# Reading a Helical Minibinder, One Substitution Set at a Time

The target is a heavy metal-responsive transcriptional regulator from Bacteria.

Target sequence: MVEPAGSMSIGELARRAGVAVDTLRYYERLGLLEPAGRTKTGYRRFGPEAEERLGFIGRAKSLGFTLADVAELLRLRARPGAPCAAVREKAREQLAVVDQKLAELSRLRAAVAALVGACQGDRAVERCSILEALARPTLEPRGAEPAGTIVHEGESSWETVRAPVKSTATSRVSRRARRASKSV

Starting binder, 70 residues: SRREFERDAEEKIERRIALKENSSNEEFKEEFDELMEEYFDEFRKFDEEESLEIERKFMEKFEELEEKYQ

Every structure and every binding outcome described here was computed by a model; none was measured.

## Arg3 to Asn and Lys20 to His

Honestly, the Arg3 to Asn, Lys20 to His variant looked like a step backward in the predictions, so the starting design stayed on as the reference. Both positions are on the binder's first helix. In the reference, Arg3 formed a salt bridge with the target's Asp69 and a hydrogen bond to its Gln94, while Lys20 formed a salt bridge with the target's Asp22. The model could not place the variant confidently, so its new contacts are unknown. A likely reason for the drop is charge: Asn is neutral and His is mostly so at neutral pH, which leaves two target acids without a dependable partner.

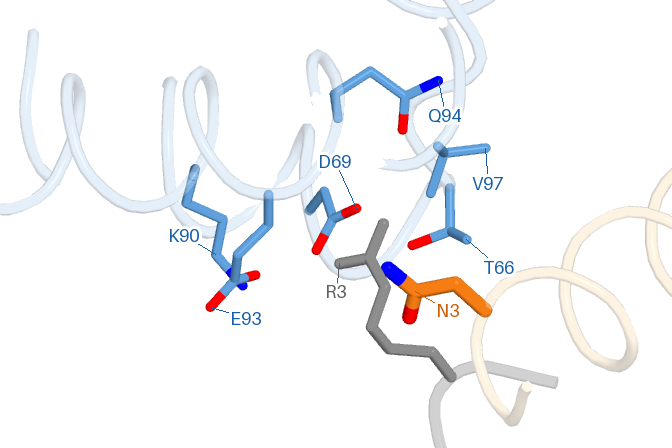
Arg3 to Asn on the binder, old side chain in gray and new one in orange, near the target's Asp69, Glu93 and Gln94 in blue. These views use one predicted model apiece and draw its polar contacts as dashes; the text goes by what most predictions agree on, which may be fewer bonds.

## Tyr39 to Phe, Phe40 to Leu and Glu55 to Leu

Per the model, Tyr39 to Phe, Phe40 to Leu and Glu55 to Leu together probably boosted affinity for the target, and this variant became the new reference. Positions 39 and 40 are on the second helix, 55 on the third. Tyr39 had made only loose contact with the target's Tyr26 and Arg29; Phe39 sat firmly against Tyr26. Phe40 had rested on the target's Arg25, Tyr26 and Arg29. Leu40 gave up Arg25 but kept the other two, and its backbone gained a hydrogen bond to Arg29. Glu55 had only grazed Arg29, and Leu55 made no lasting contact. The binder also shifted, bringing its Phe43 and Phe46 against the target's Leu30, and Phe46 against Leu67 as well. The added nonpolar contact may explain the gain, but the three substitutions cannot be separated.

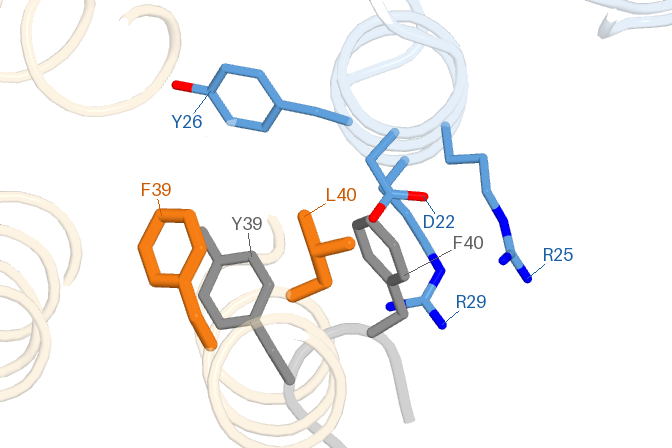
Tyr39 to Phe and Phe40 to Leu on the binder, beside the target's Arg25, Tyr26 and Arg29.

## Ile17 to His, Glu37 to Ser and Asp41 to Tyr

Tagged Ile17 to His, Glu37 to Ser and Asp41 to Tyr; the binder was now predicted to bind the target far less readily. The reference was kept. Ile17, on the first helix, had lain against the target's Asp22. On the second helix, Glu37 had formed salt bridges with the target's Arg25 and Arg29, and Asp41 another with Arg29. No trustworthy placement came out for the variant. The probable cause is the removal of two acids that faced target arginines, since neither Ser nor Tyr carries a negative charge to replace them. The share owed to His17 is unknown.

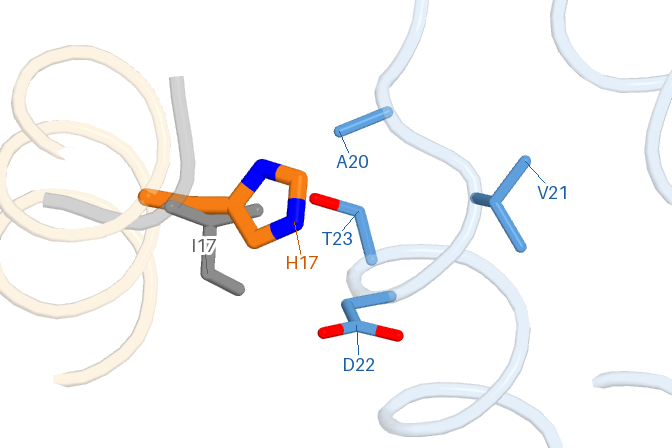
Ile17 to His, with the variant laid onto the earlier design's pose, near the target's Asp22 and Thr23.

## Arg3 to Lys and Arg7 to His

Honestly, the Arg3 to Lys, Arg7 to His variant looked like an improvement in the model's ranking, and it became the reference. Both residues are on the first helix. Lys3 kept the salt bridge to the target's Asp69, although it also sat near the like-charged Lys90. Arg7 had rested against the target's Gly64; His7 kept that contact, and its side chain added a hydrogen bond to the backbone of the target's Lys61. The binder shifted too. Its Glu4 now lay against the target's Lys101, its Glu11 formed a salt bridge with Lys61, and its Met36 reached Tyr26. The gain plausibly reflects these extra contacts as a group, with no way to credit one substitution over the other.

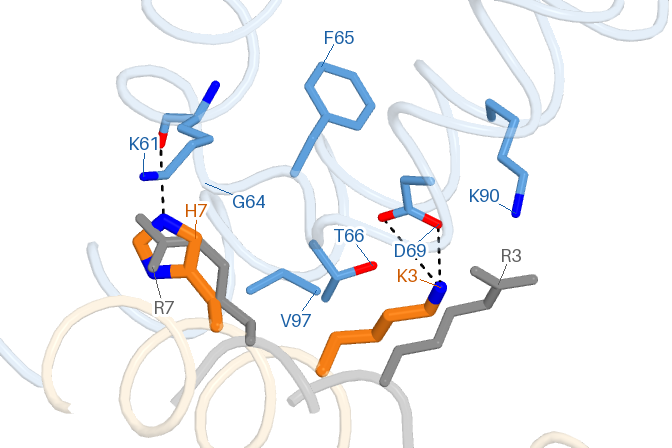
Arg3 to Lys and Arg7 to His on the binder, near the target's Lys61, Gly64 and Asp69.

## Glu14 to Lys, Glu21 to Arg and Leu40 to Ile

Per the model, Glu14 to Lys, Glu21 to Arg and Leu40 to Ile probably lowered affinity for the target, and by a wide margin. The reference did not change. Glu14, in the first helix, had been busy: it touched the target's Thr23 and Tyr27, hydrogen-bonded to Tyr27 and formed a salt bridge with Lys61. Glu21, further along that helix, had touched Ala20 and Val21 and hydrogen-bonded to the backbone of Val21 and Asp22, despite sitting near Asp22's matching charge. Leu40 had lain against Tyr26 and Arg29. The variant's pose was too uncertain to read. Lys14 is the likeliest problem, because it would set a positive charge opposite the target's Lys61.

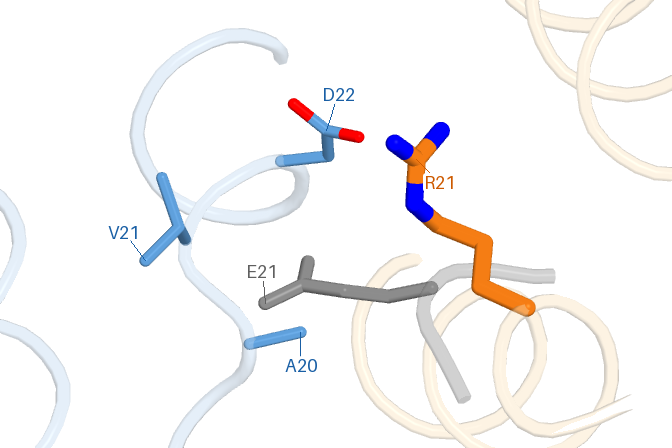
Glu21 to Arg, with the variant laid onto the earlier design's pose, near the target's Ala20, Val21 and Asp22.

## Ser1 to Val, Glu21 to Gln and Glu37 to Asp

Tagged Ser1 to Val, Glu21 to Gln and Glu37 to Asp; the binder was now predicted to bind the target less readily, and the reference stayed in place. This variant did get a readable pose, though a different one. Ser1, at the chain's start, had only brushed the target's Val97, and Val1 held no steady contact. Gln21 still met Ala20 but lost Val21 and the backbone hydrogen bonds. Asp37 formed its salt bridge with the target's Arg25, where Glu37 had used Arg29. The lost hydrogen bonds at position 21 may account for the decline, but the change of pose blurs the picture.

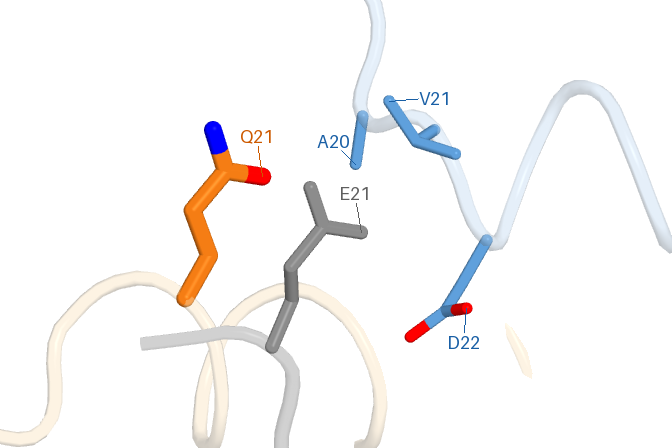
Glu21 to Gln on the binder, near the target's Ala20, Val21 and Asp22.

## Glu21 to Gln and Phe39 to Met

Honestly, the Glu21 to Gln, Phe39 to Met variant looked like a large step backward, as predicted, and the reference was retained. Glu21 to Gln was the same substitution as in the previous variant, now paired with a change on the second helix. Phe39 had been in light contact with the target's Tyr26. The model gave no reliable pose, so the fate of either contact is unknown. Met is nonpolar like Phe but has no aromatic ring, and losing that ring beside Tyr26 may have hurt.

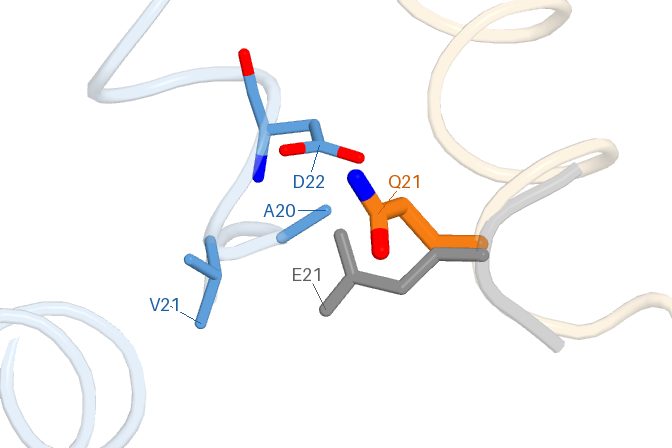
Glu21 to Gln, with the variant laid onto the earlier design's pose, near the target's Ala20, Val21 and Asp22.

## Glu14 to Val and Leu40 to Thr

Per the model, Glu14 to Val and Leu40 to Thr probably lowered affinity for the target sharply, leaving the reference as it was. Glu14 still held its salt bridge to the target's Lys61 and its hydrogen bond to Tyr27 in the reference, and Leu40 still covered Tyr26 and Arg29. The variant's own contacts could not be resolved. Val can form neither a salt bridge nor a side-chain hydrogen bond, which is a reasonable explanation, though Thr40 is also smaller and more polar than Leu and may have contributed.

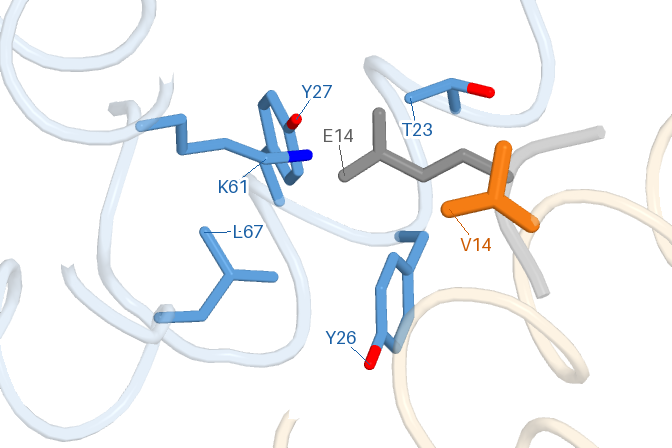
Glu14 to Val on the binder, near the target's Thr23, Tyr27 and Lys61.

## Glu21 to Ser, Leu40 to Gln and Arg44 to Asp

Tagged Glu21 to Ser, Leu40 to Gln and Arg44 to Asp; the binder was now predicted to bind the target much less readily. The reference carried on. Arg44 lies in the loop after the second helix, where it had sat near the target's Arg29, charge against like charge. Asp44 would in principle suit that neighbor better, yet the variant as a whole fell far behind and had no dependable pose. One plausible reason is that Gln40 put a polar group where nonpolar Leu40 had lain against Tyr26 and Arg29.

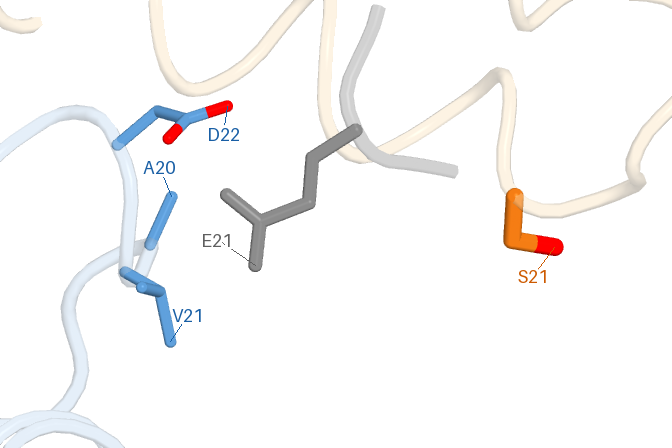
Glu21 to Ser, with the variant laid onto the earlier design's pose, near the target's Ala20, Val21 and Asp22.

## Glu6 to Leu, Glu11 to Asn and Met59 to Ile

Honestly, the Glu6 to Leu, Glu11 to Asn, Met59 to Ile variant looked like an improvement by the model's estimate, and it took over as the reference. Positions 6 and 11 are on the first helix, 59 on the third. Leu6 touched the target's Thr66, just as Glu6 had. Asn11 exchanged a salt bridge with the target's Lys61 for a hydrogen bond to it. Position 59 had no steady target contact before or after. With a shift in pose, the binder's Leu40 gained Arg25 and its Met36 moved from Tyr26 to Asp22, while Ile13 lost Tyr26 and Glu37 lost its salt bridge with Arg29. Gains and losses roughly offset one another, so the contacts do not explain the better ranking.

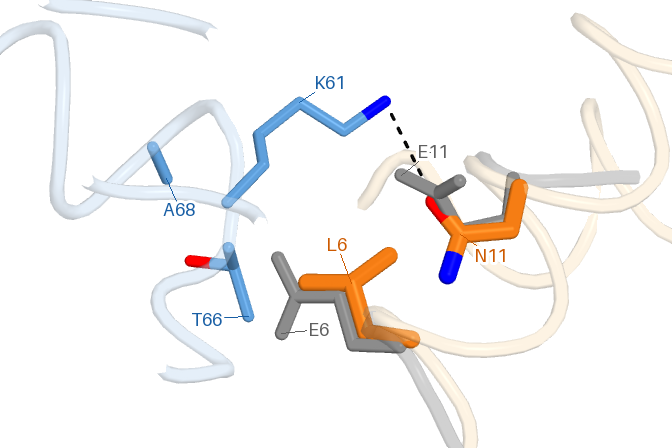
Glu6 to Leu and Glu11 to Asn on the binder, near the target's Lys61 and Thr66.

## Glu4 to Val, Asp47 to Gly and Glu64 to Lys

Per the model, Glu4 to Val, Asp47 to Gly and Glu64 to Lys probably lowered affinity for the target, and the reference held. Glu4, near the start of the first helix, had touched the target's Val97 and Lys101 and formed a salt bridge with Lys101. Val4 kept only a faint contact with Val97. Positions 47, in a loop, and 64, on the third helix, had no steady target contact in either design. The binder's Ile13 did regain Tyr26, but that was not enough. The lost charge pairing with Lys101 is the most likely reason.

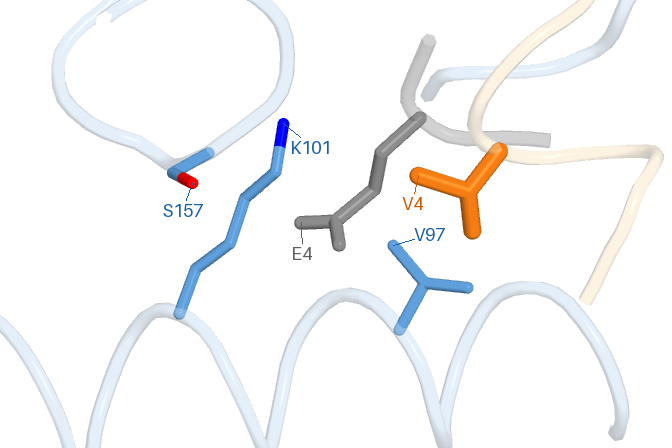
Glu4 to Val on the binder, near the target's Val97 and Lys101.

## Arg2 to Leu and Glu53 to Arg

Tagged Arg2 to Leu and Glu53 to Arg; the binder was now predicted to bind the target far less readily, so the reference stood. Arg2 is on the first helix and Glu53 on the third, and neither had a steady target contact in the reference. The variant had no pose worth interpreting. The contacts offer no explanation for so large a drop.

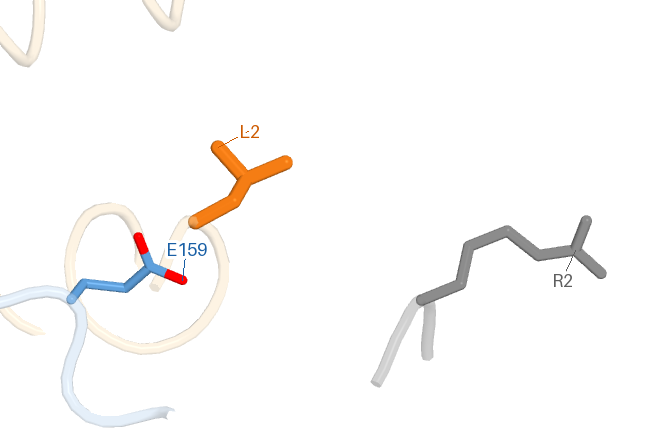
Arg2 to Leu, with the variant laid onto the earlier design's pose, and the target's Glu159 nearby.

## His7 to Thr, Lys12 to Glu and Leu40 to Gln

Honestly, the His7 to Thr, Lys12 to Glu, Leu40 to Gln variant looked like a major step backward in the predictions, and the reference was not replaced. His7 had hydrogen-bonded to the backbone of the target's Lys61 and rested against Gly64 and Thr66. Lys12 had no steady target contact. Leu40 had covered Arg25, Tyr26 and Arg29, with its backbone hydrogen-bonded to Arg29. The new arrangement could not be determined. As before with Gln40, swapping a nonpolar side chain for a polar one is a fair suspect, but Thr7 may share the blame.

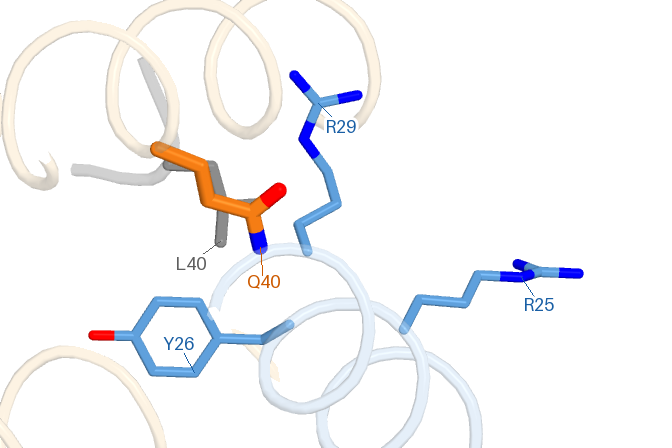
Leu40 to Gln on the binder, near the target's Arg25, Tyr26 and Arg29.

## Phe5 to Tyr, Glu14 to Thr and Ile17 to Val

Per the model, Phe5 to Tyr, Glu14 to Thr and Ile17 to Val probably lowered affinity for the target by a large amount. The reference remained. All three positions are on the first helix. Phe5 had no steady target contact, Glu14 had its familiar contacts with Thr23, Tyr27 and Lys61, and Ile17 lay against Asp22. The variant could not be placed with confidence. Thr is uncharged, so losing the salt bridge with the target's Lys61 is the simplest explanation; Val17, only slightly smaller than Ile, cannot be cleared or blamed.

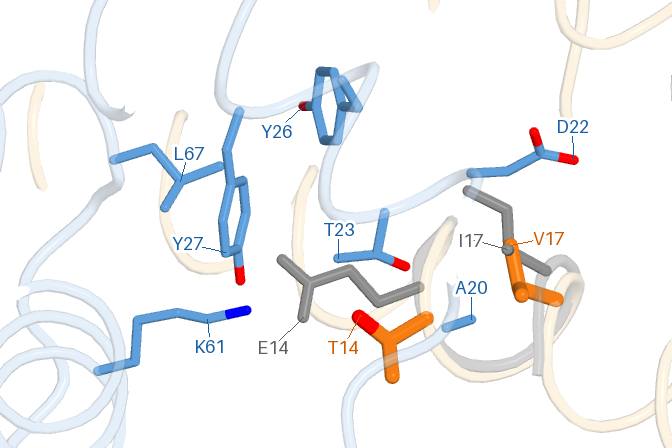
Glu14 to Thr and Ile17 to Val, with the variant laid onto the earlier design's pose, near the target's Asp22, Tyr27 and Lys61.

## Ile17 to Phe and Phe43 to Ile

Tagged Ile17 to Phe and Phe43 to Ile; the binder was now predicted to bind the target far less readily, and the reference was kept. Ile17 had lain against the target's Asp22, and Phe43, in the loop after the second helix, against Tyr26 and Leu30. No reliable pose emerged. Phe17 is bulkier than Ile and may not have fitted, but this variant alone cannot say which of the two substitutions did the harm.

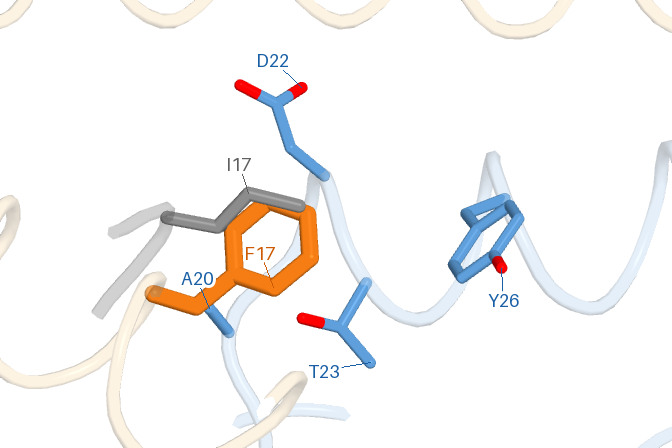
Ile17 to Phe, with the variant laid onto the earlier design's pose, near the target's Asp22, Thr23 and Tyr26.

## Glu4 to Asp, Leu6 to Tyr and Phe39 to Gln

Honestly, the Glu4 to Asp, Leu6 to Tyr, Phe39 to Gln variant looked like a big step backward, going by the model, and the reference was unchanged. Glu4 had formed its salt bridge with the target's Lys101, Leu6 had touched Thr66, and Phe39 had rested on Tyr26. What replaced those contacts is unclear, because the pose was not dependable. Gln39 is polar and has no aromatic ring to set beside Tyr26, which may be part of the reason. Asp4 kept the charge on a shorter side chain, and its effect cannot be isolated.

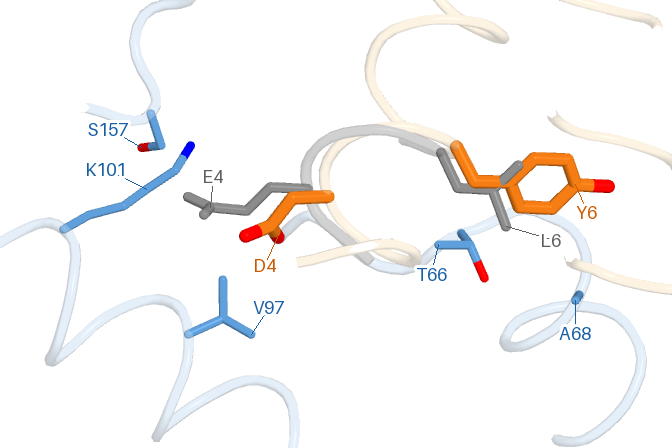
Glu4 to Asp and Leu6 to Tyr, with the variant laid onto the earlier design's pose, near the target's Thr66, Val97 and Lys101.

## Phe43 to Ile and Glu53 to Arg

Per the model, Phe43 to Ile and Glu53 to Arg probably boosted affinity for the target, and this variant became the reference. Ile43 kept the contact with the target's Tyr26 but gave up Leu30. Position 53 had no steady target contact before or after. Elsewhere, the binder's Ile13 settled against Tyr26, which may have helped. Each substitution had earlier been part of a variant that fell far behind, so neither is ruinous in every setting. That shifts suspicion toward their former partners, Phe17 and Leu2, without proving it.

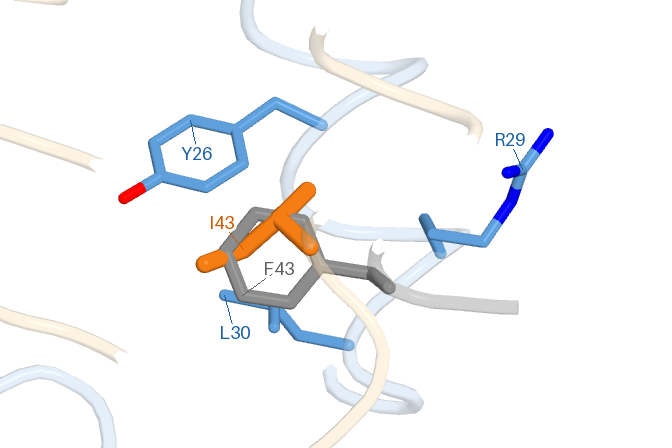
Phe43 to Ile on the binder, near the target's Tyr26 and Leu30.

## The design that came out ahead

The last variant was the overall best. It is predicted to bind far better than the starting design, through an interface the model places with confidence.

Final binder: SRKEFLHDAENKIERRIALKENSSNEEFKEEFDELMEEFLDEIRKFDEEESLRILRKFIEKFEELEEKYQ

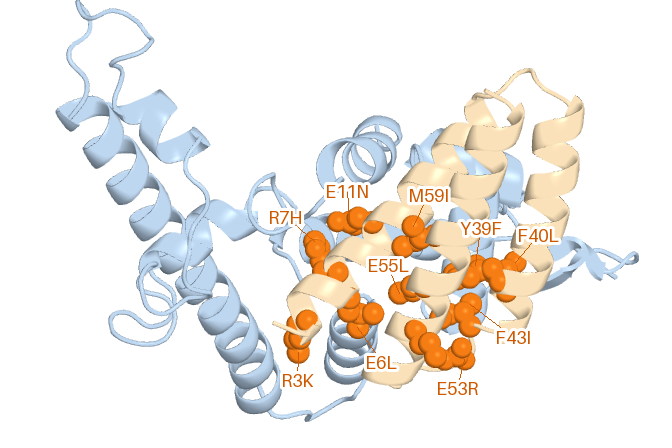
The whole final complex, target in pale blue and binder in pale orange, with the side chains that differ from the start shown as orange spheres.

## What this target wants from a binder

The predictions favor a first helix that matches the target's charges. Position 14 calls for Glu, which meets the target's Lys61 and Tyr27; Lys, Val and Thr there all appeared in variants that fell far behind. Glu also looks best at position 4, facing Lys101. A positive side chain suits position 3, opposite Asp69, and Lys20 does the same job opposite Asp22. Position 21 favors Glu despite its nearness to Asp22, since Gln, Ser and Arg all came with losses. Ile is the safest choice at 17, and His at 7 arrived with a gain.

On the second helix, the predictions favor nonpolar side chains around the target's Tyr26: Phe at 39 and Leu at 40, where Ile, Thr and Gln all accompanied large drops. Acids at 37 and 41 answer the target's Arg25 and Arg29. In the following loop, Ile43 and Phe46 add nonpolar contact, though Phe46 was never varied.

What to avoid, on these predictions, is a positive charge facing Lys61, a polar side chain at 39 or 40, and the loss of acids that face the target's arginines and lysines. Distance from the target is no guarantee of safety either, as the Arg2 and Glu53 variant showed. Most of these substitutions were tested in company, so each lesson about a single position is a strong hint rather than a settled rule.